# Antibody substitutions against a FeoA-like domain

The site on this ferrous iron transporter FeoA-like domain-containing protein posed a mixed chemical problem. A glycine-containing loop offered exposed backbone, while the adjoining helix carried both positive and negative charges among its hydrophobic side chains. The binder was an antibody Fv. All structures and effects on binding came from computational prediction, not from experiment.

Target sequence: MKTLGDVAVGDSSVIVKLHGTGALRRHLMDMGLIKGTAFKVVKVAPLGDPVQITVRGYELSIRKEEAAIVEVE

Starting design: VH: QVQLQQSGAELVRPGTSVKVSCKASGYTFTSSATQWIKQRPGQGLEWIGVIDQEVGYTDYNANFKGKATLTADKSSSIVYMQLSSLTSDDSAVYFCAREDDDDFIALEYWGQGTTLTVSS VL: DVVMTQTPLSLPVSLGDQASISCSSSQSLLHSDGNIYLHWYLQKPGQSPKLLIYKASNRFSGVPDRFSGSGSGTYFTLKISRVEAEDLGVYFCSQNLQEEETFGGGTKLEIK

Backbone model:
Amino acid sequence: MKTLGDVAVGDSSVIVKLHGTGALRRHLMDMGLIKGTAFKVVKVAPLGDPVQITVRGYELSIRKEEAAIVEVE
Amino acid sequence: QVQLQQSGAELVRPGTSVKVSCKASGYTFTSSATQWIKQRPGQGLEWIGVIDQEVGYTDYNANFKGKATLTADKSSSIVYMQLSSLTSDDSAVYFCAREDDDDFIALEYWGQGTTLTVSS
Amino acid sequence: DVVMTQTPLSLPVSLGDQASISCSSSQSLLHSDGNIYLHWYLQKPGQSPKLLIYKASNRFSGVPDRFSGSGSGTYFTLKISRVEAEDLGVYFCSQNLQEEETFGGGTKLEIK
């Protein structure tokens, strides 16, 4: 299984599923990370945290732990 | 029907470690995260942490970091909680529990509990 | 952490009485999706907790309609219209608006 955390800088993918608890899923959905949404990884900080992505033209910073629960194509 | 079956009661000495198991049946083991809850005698409920074995995700209550370690065996549909450096404060009943994957966002399924007694 | 406070700690009743249990939270449990992430559990003696009410007011499958939940913001109430012997035990409220679920201290429903 591939996660958002496995996507290389400069690459794009599509969200397949959110894992984890309901609370964690609700948090990610509020940020716009919904099944079927396309994104592009823009930057990853030196320690792998945070991961900066673009979604529908706006930028998000997500934590490494959050990226690990987002299943992608 | 979803069932969570936990390992039996444990009587252990202080300073040792113990591993409690939670076996899931009646649904795909990888379809939901497993949470662990502590209840000391006559007291309330305290969240320990969560494991989602499908993605290898874990998270812990700050009070249990270094105390509890959650692991899973996908092939047997078992989640484990190891408690280390046991003290009398660790004597409690420990529950595993799960949310449904659907819109129900409460702990719908609970194991029967595992009683841990730490005595000198 | 969201602190959950229950009152009373003990609620002595006669069978057939109406019972009311209160729960308050240190912050609002209303999520932007319109749902309230406040839940109620009953733990009967020697058993694990069982879900009664989810999202403040929804009865879980198989829960008798004499149980009802209400409230909003930071204050919530569980009511039992006519207490039966099978309702005795400890009631817990909980929140999981945040990943770290927290629970109220419990209310023991017992016979006078």

Heavy- and light-chain residues carry the prefixes H: and L:, and target residues have none. Numbering is sequential along each chain. The starting design served as the initial working design.

## H:D52Y, H:E99D and L:E99Q

The predicted consequence of these substitutions was much weaker binding. H:D52 and H:E99 had hydrogen-bonded to the backbone of G20 and G22, respectively, and L:E99 had rested against T21. The mutant had no reliable pose. A bulky ring or a shortened acid could have disrupted the backbone bonds, but neither was tested alone.

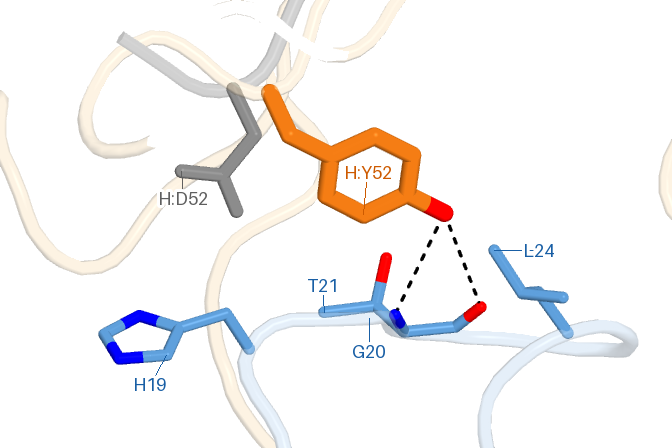
H:D52Y is shown near H19, G20, T21 and L24, with the old side chain gray, the new one orange and target residues blue. Only one of the repeated predictions is pictured each time, with dashes for its possible hydrogen bonds; the description keeps to bonds found in a majority of the models.

## H:E54S, H:D100L and L:S32G

When these substitutions were made, predicted binding fell sharply. H:E54 had only grazed M1 and H19, and H:D100 had lacked a steady contact. Glycine removed the L:S32 hydroxyl, which had bonded to D30. With no dependable pose, the cause remained uncertain.

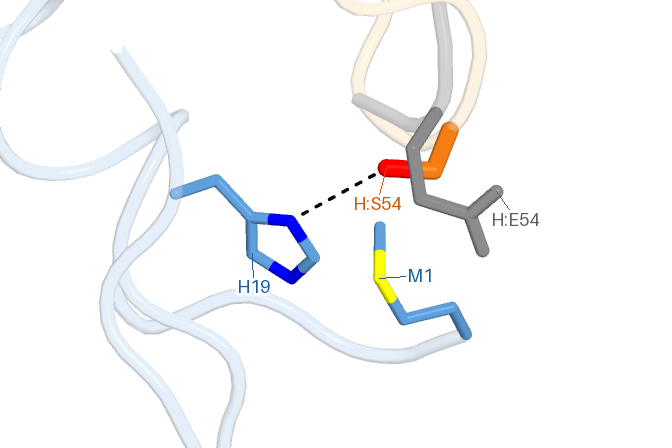
H:E54S is shown beside M1 and H19.

## H:A33N, H:E54L and H:I105Y

Applied to the working design, this set strongly disfavored modelled binding. H:A33 had lain against G20, where asparagine may have been too large, while H:E54 and H:I105 had made little or no contact. The mutant could not be placed confidently.

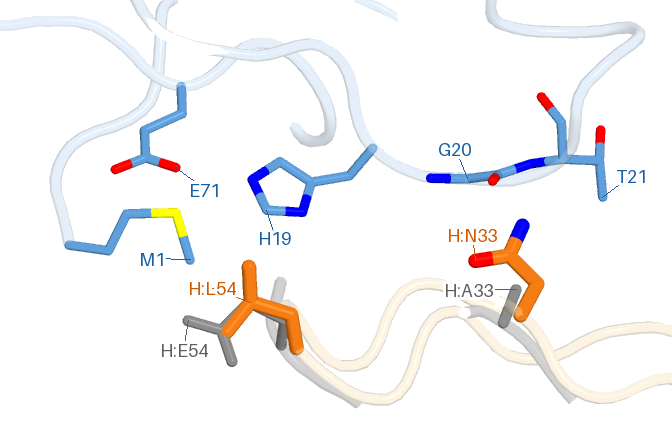
H:A33N and H:E54L are overlaid on the earlier pose near M1, H19, G20, T21 and E71.

## H:E54T, H:Y57T and L:S32I

This mutant performed worse than the working design in the prediction. Threonine probably could not replace the H:Y57 ring against L24 and I69, and isoleucine lacked the hydroxyl that L:S32 had offered D30. Again, no trustworthy pose emerged to separate the effects.

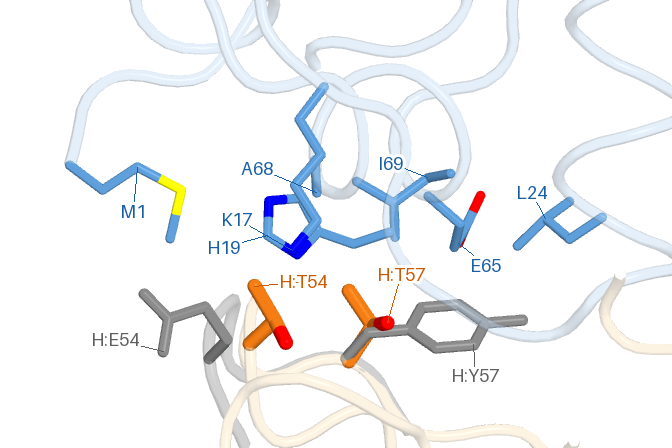
H:Y57T and H:E54T are overlaid on the earlier pose near M1, H19, L24 and I69.

## H:E54G and L:H31D

For this mutant, expected binding was weaker. L:H31 had packed against R26 and hydrogen-bonded to D30, whereas aspartate brought a probably repulsive charge near D30. H:G54 only brushed M1. The pose shifted, adding contacts from H:S31 to K17 and H:D52 to H19, but losing those from H:E99 to G22 and L:Y37 to R26.

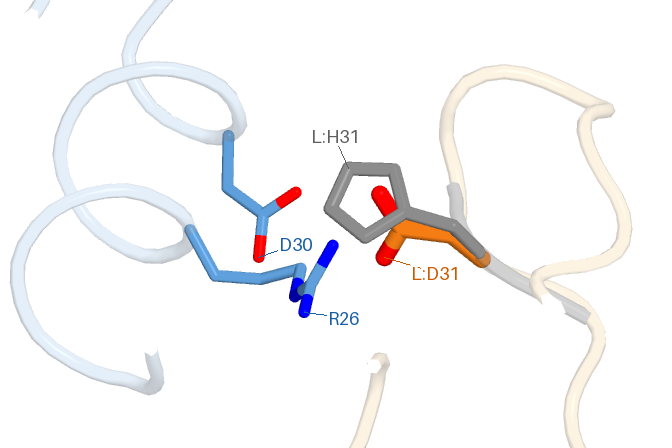
L:H31D is shown near R26 and D30, with the old binder overlaid on the new pose.

## H:Q53P and H:E54V

The likely effect of this pair was a gain in predicted binding, and the mutant became the working design. H:V54 took over packing against M1 from H:V55, plausibly suiting methionine better than glutamate had. Position H:53 had no steady contact before or after. Proline may have stiffened the loop, although its contribution was not isolated.

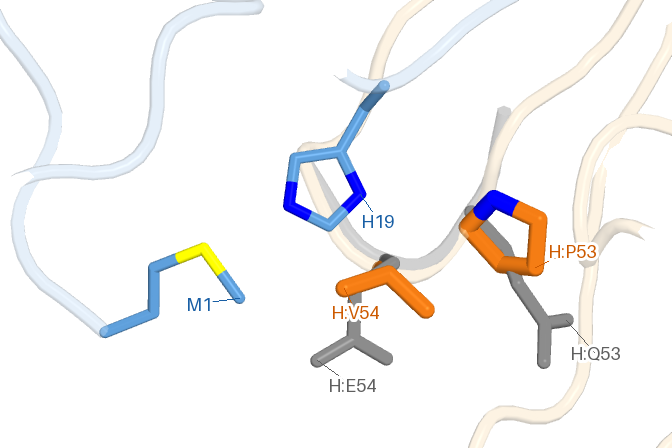
H:E54V and H:Q53P are shown with M1 and H19.

## H:D52H

This substitution greatly worsened predicted binding. Histidine packed against H19 and hydrogen-bonded to it, but the aspartate's bond to the G20 backbone was lost. A compact carboxylate, well suited to accepting backbone hydrogen bonds, appeared more valuable here than a ring.

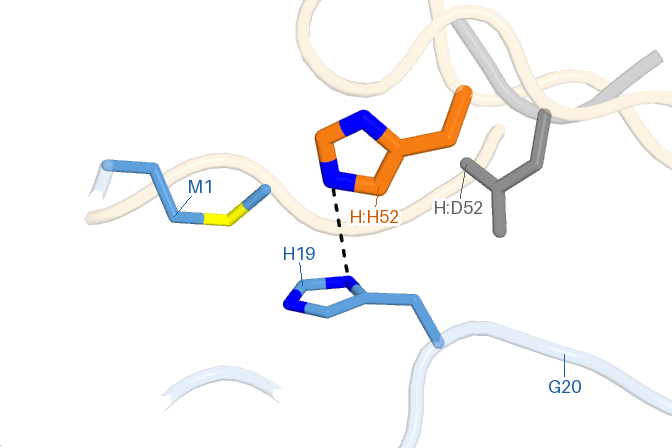
H:D52H is shown near M1, H19 and G20.

## H:V54G

With H:V54G, the binder was predicted to bind better, and the substitution was carried forward. Packing against M1 dwindled, but H:S31 gained packing and a backbone hydrogen bond with K17, and H:D52 bonded to H19. Both bonds had also appeared in the earlier H:G54 mutant, suggesting that glycine let neighboring residues settle against the target.

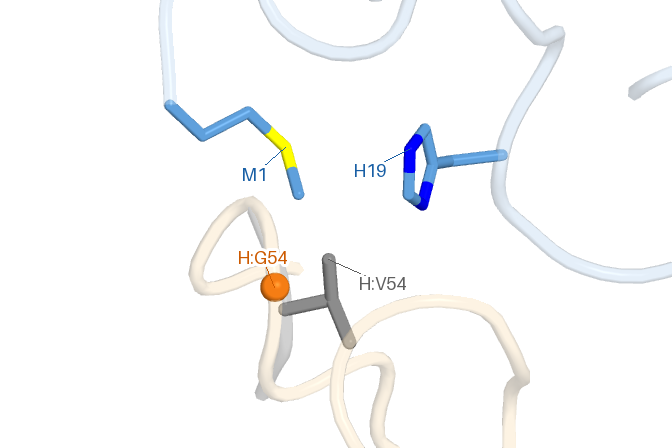
H:V54G is shown beside M1 and H19.

## L:E101Y

Applied to the working design, L:E101Y strongly disfavored computed binding. Neither side chain touched the target steadily, yet H:A33 lost its packing against G20, and H:F104 lost G22 and R26. The effect seemed indirect, and the contacts did not reveal its mechanism.

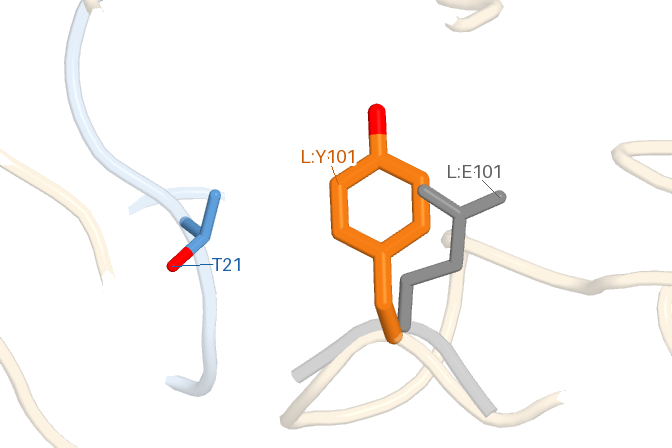
L:E101Y is shown near T21, with the old binder overlaid on the new pose.

## H:F104V and L:S32P

This mutant performed far worse in the model. The H:F104 ring had spanned G22, R25, R26 and M29, whereas valine held none of them. Proline also ended the marginal contact of L:S32 with D30. A new salt bridge from H:D102 to R25 did not compensate. The lost aromatic packing was a plausible but unisolated cause.

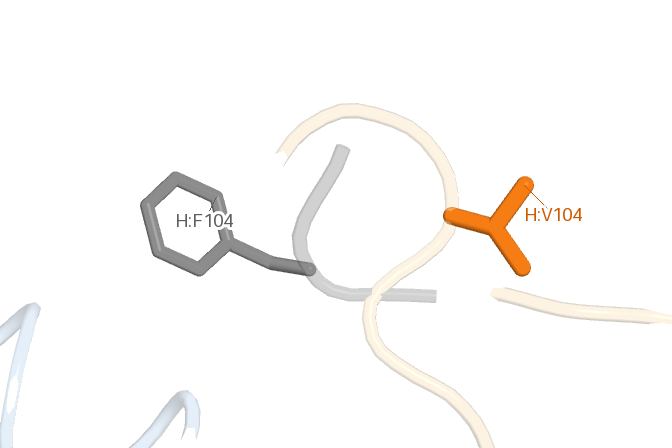
H:F104V is shown with the old binder overlaid on the new pose and no target residue close enough to draw.

## L:N96D

For L:N96D, expected binding was on par with the working design, which was retained. Both residues hydrogen-bonded to R26 through their backbone, which probably explained why exchanging an amide for a similarly sized acid mattered little.

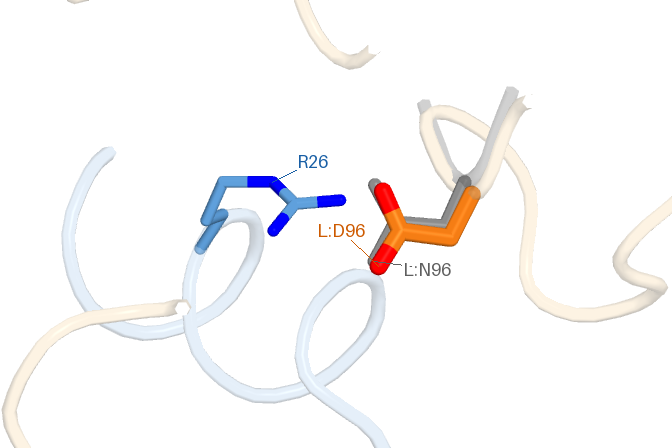
L:N96D is shown beside R26.

## H:S31D, L:N96D and L:E99Q

The predicted effect of this set was stronger binding, and all three substitutions were kept. H:D31 preserved the K17 contacts despite lying near the like-charged E71. L:D96 maintained the backbone bond to R26, and L:Q99 kept both packing and hydrogen bonding with T21. Elsewhere, H:D100 gained a backbone bond to R25. No single substitution could be credited.

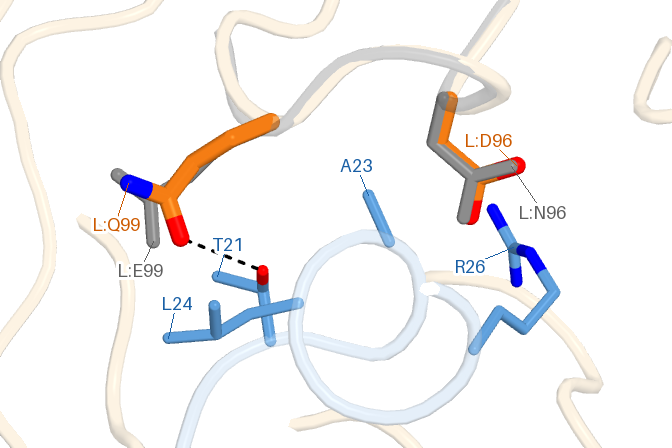
L:E99Q and L:N96D are shown near T21, A23, L24 and R26.

## L:H31D, L:E100P and L:E101Y

Predicted binding held roughly steady with these substitutions, which were not adopted. L:D31 formed a salt bridge with R26, but exchanged the hydrogen bond to D30 for a close approach of like charges. L:P100 made no steady contact. L:Y101, unlike the glutamate, packed against T21 and A23 and bonded to the G22 and A23 backbone, while H:Y57 reached G20. Gains and losses may have cancelled.

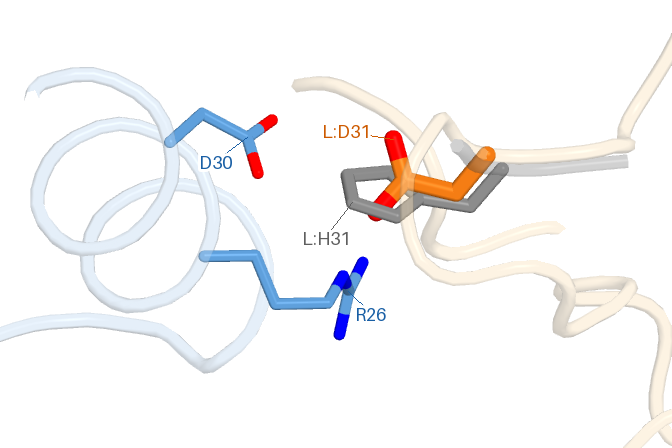
L:H31D is shown between R26 and D30.

## L:H31D and L:E101Y

When only these two substitutions were made, predicted binding weakened. L:D31 again paired with R26 and lost the D30 bond, and L:L97 added a backbone bond to R26, but L:Y101 found no steady contact. This mutant differed from the preceding one only in lacking L:E100P, suggesting that proline had positioned the tyrosine.

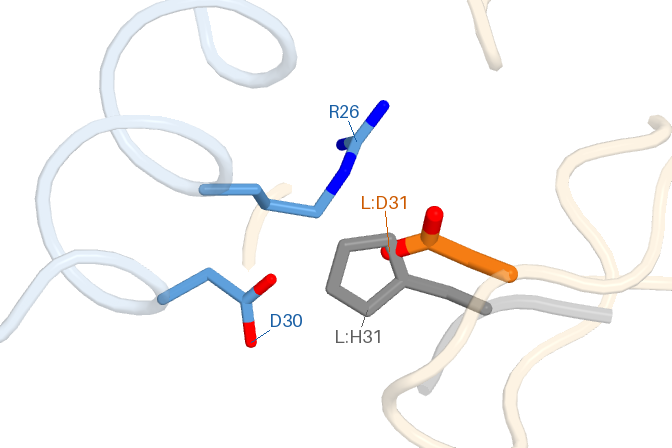
L:H31D is shown with R26 and D30.

## L:D96R

Applied to the working design, L:D96R strongly disfavored modelled binding. Arginine kept the backbone bond to R26 and added a hydrogen bond to T21, with further gains at H:Y57 and L:L97. However, the contacts from H:A33 to G20, H:E99 to G22 and H:D100 to R25 disappeared. A long cation beside this arginine-bearing helix may have displaced the heavy chain.

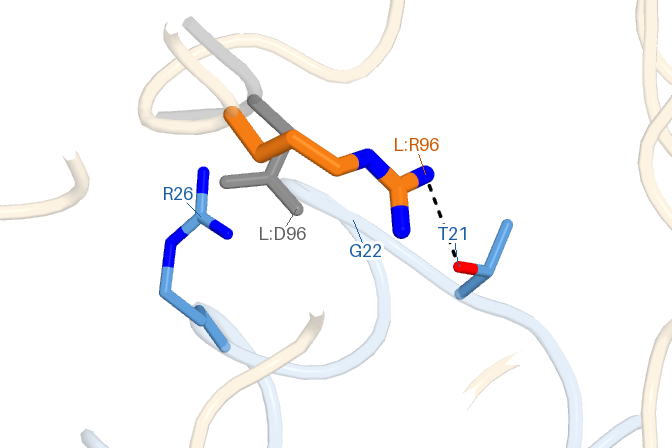
L:D96R is shown near T21, G22 and R26.

## Final design and requirements of the site

The best design carried H:S31D, H:Q53P, H:E54G, L:N96D and L:E99Q. It had a confidently modelled interface and far better predicted binding than the start.

Final design: VH: QVQLQQSGAELVRPGTSVKVSCKASGYTFTDSATQWIKQRPGQGLEWIGVIDPGVGYTDYNANFKGKATLTADKSSSIVYMQLSSLTSDDSAVYFCAREDDDDFIALEYWGQGTTLTVSS VL: DVVMTQTPLSLPVSLGDQASISCSSSQSLLHSDGNIYLHWYLQKPGQSPKLLIYKASNRFSGVPDRFSGSGSGTYFTLKISRVEAEDLGVYFCSQDLQQEETFGGGTKLEIK

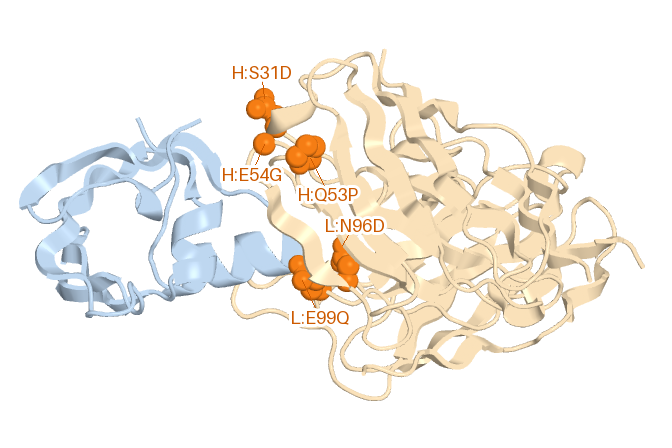
The whole final complex is shown with the target pale blue, the binder pale orange and side chains differing from the start as orange spheres.

The predictions favored carboxylates at H:52 and H:99 for the G20 and G22 backbone, a small H:A33 against G20, and glycine at H:54. In the final model, salt bridges joined H:E99 to R25 and H:D101 to K17. Aromatic residues supplied much of the packing, with H:F104 across G22, R25, R26 and M29, H:Y57 against L24 and I69, and L:Y37 against R26. The hydrogen-bond donors L:H31 and L:S32 served D30, L:Q99 engaged T21, and L:96 accepted asparagine or aspartate.

The predictions disfavored a ring at H:52, arginine at L:96, and tyrosine at L:101 without the neighboring proline. Mutants with smaller residues at H:57 or H:104 also fared poorly, and none with an acid at L:31 improved, although all of these carried other substitutions. Overall, the model favored preserving the backbone bonds and packing around G20 to R26 over adding contacts at their expense.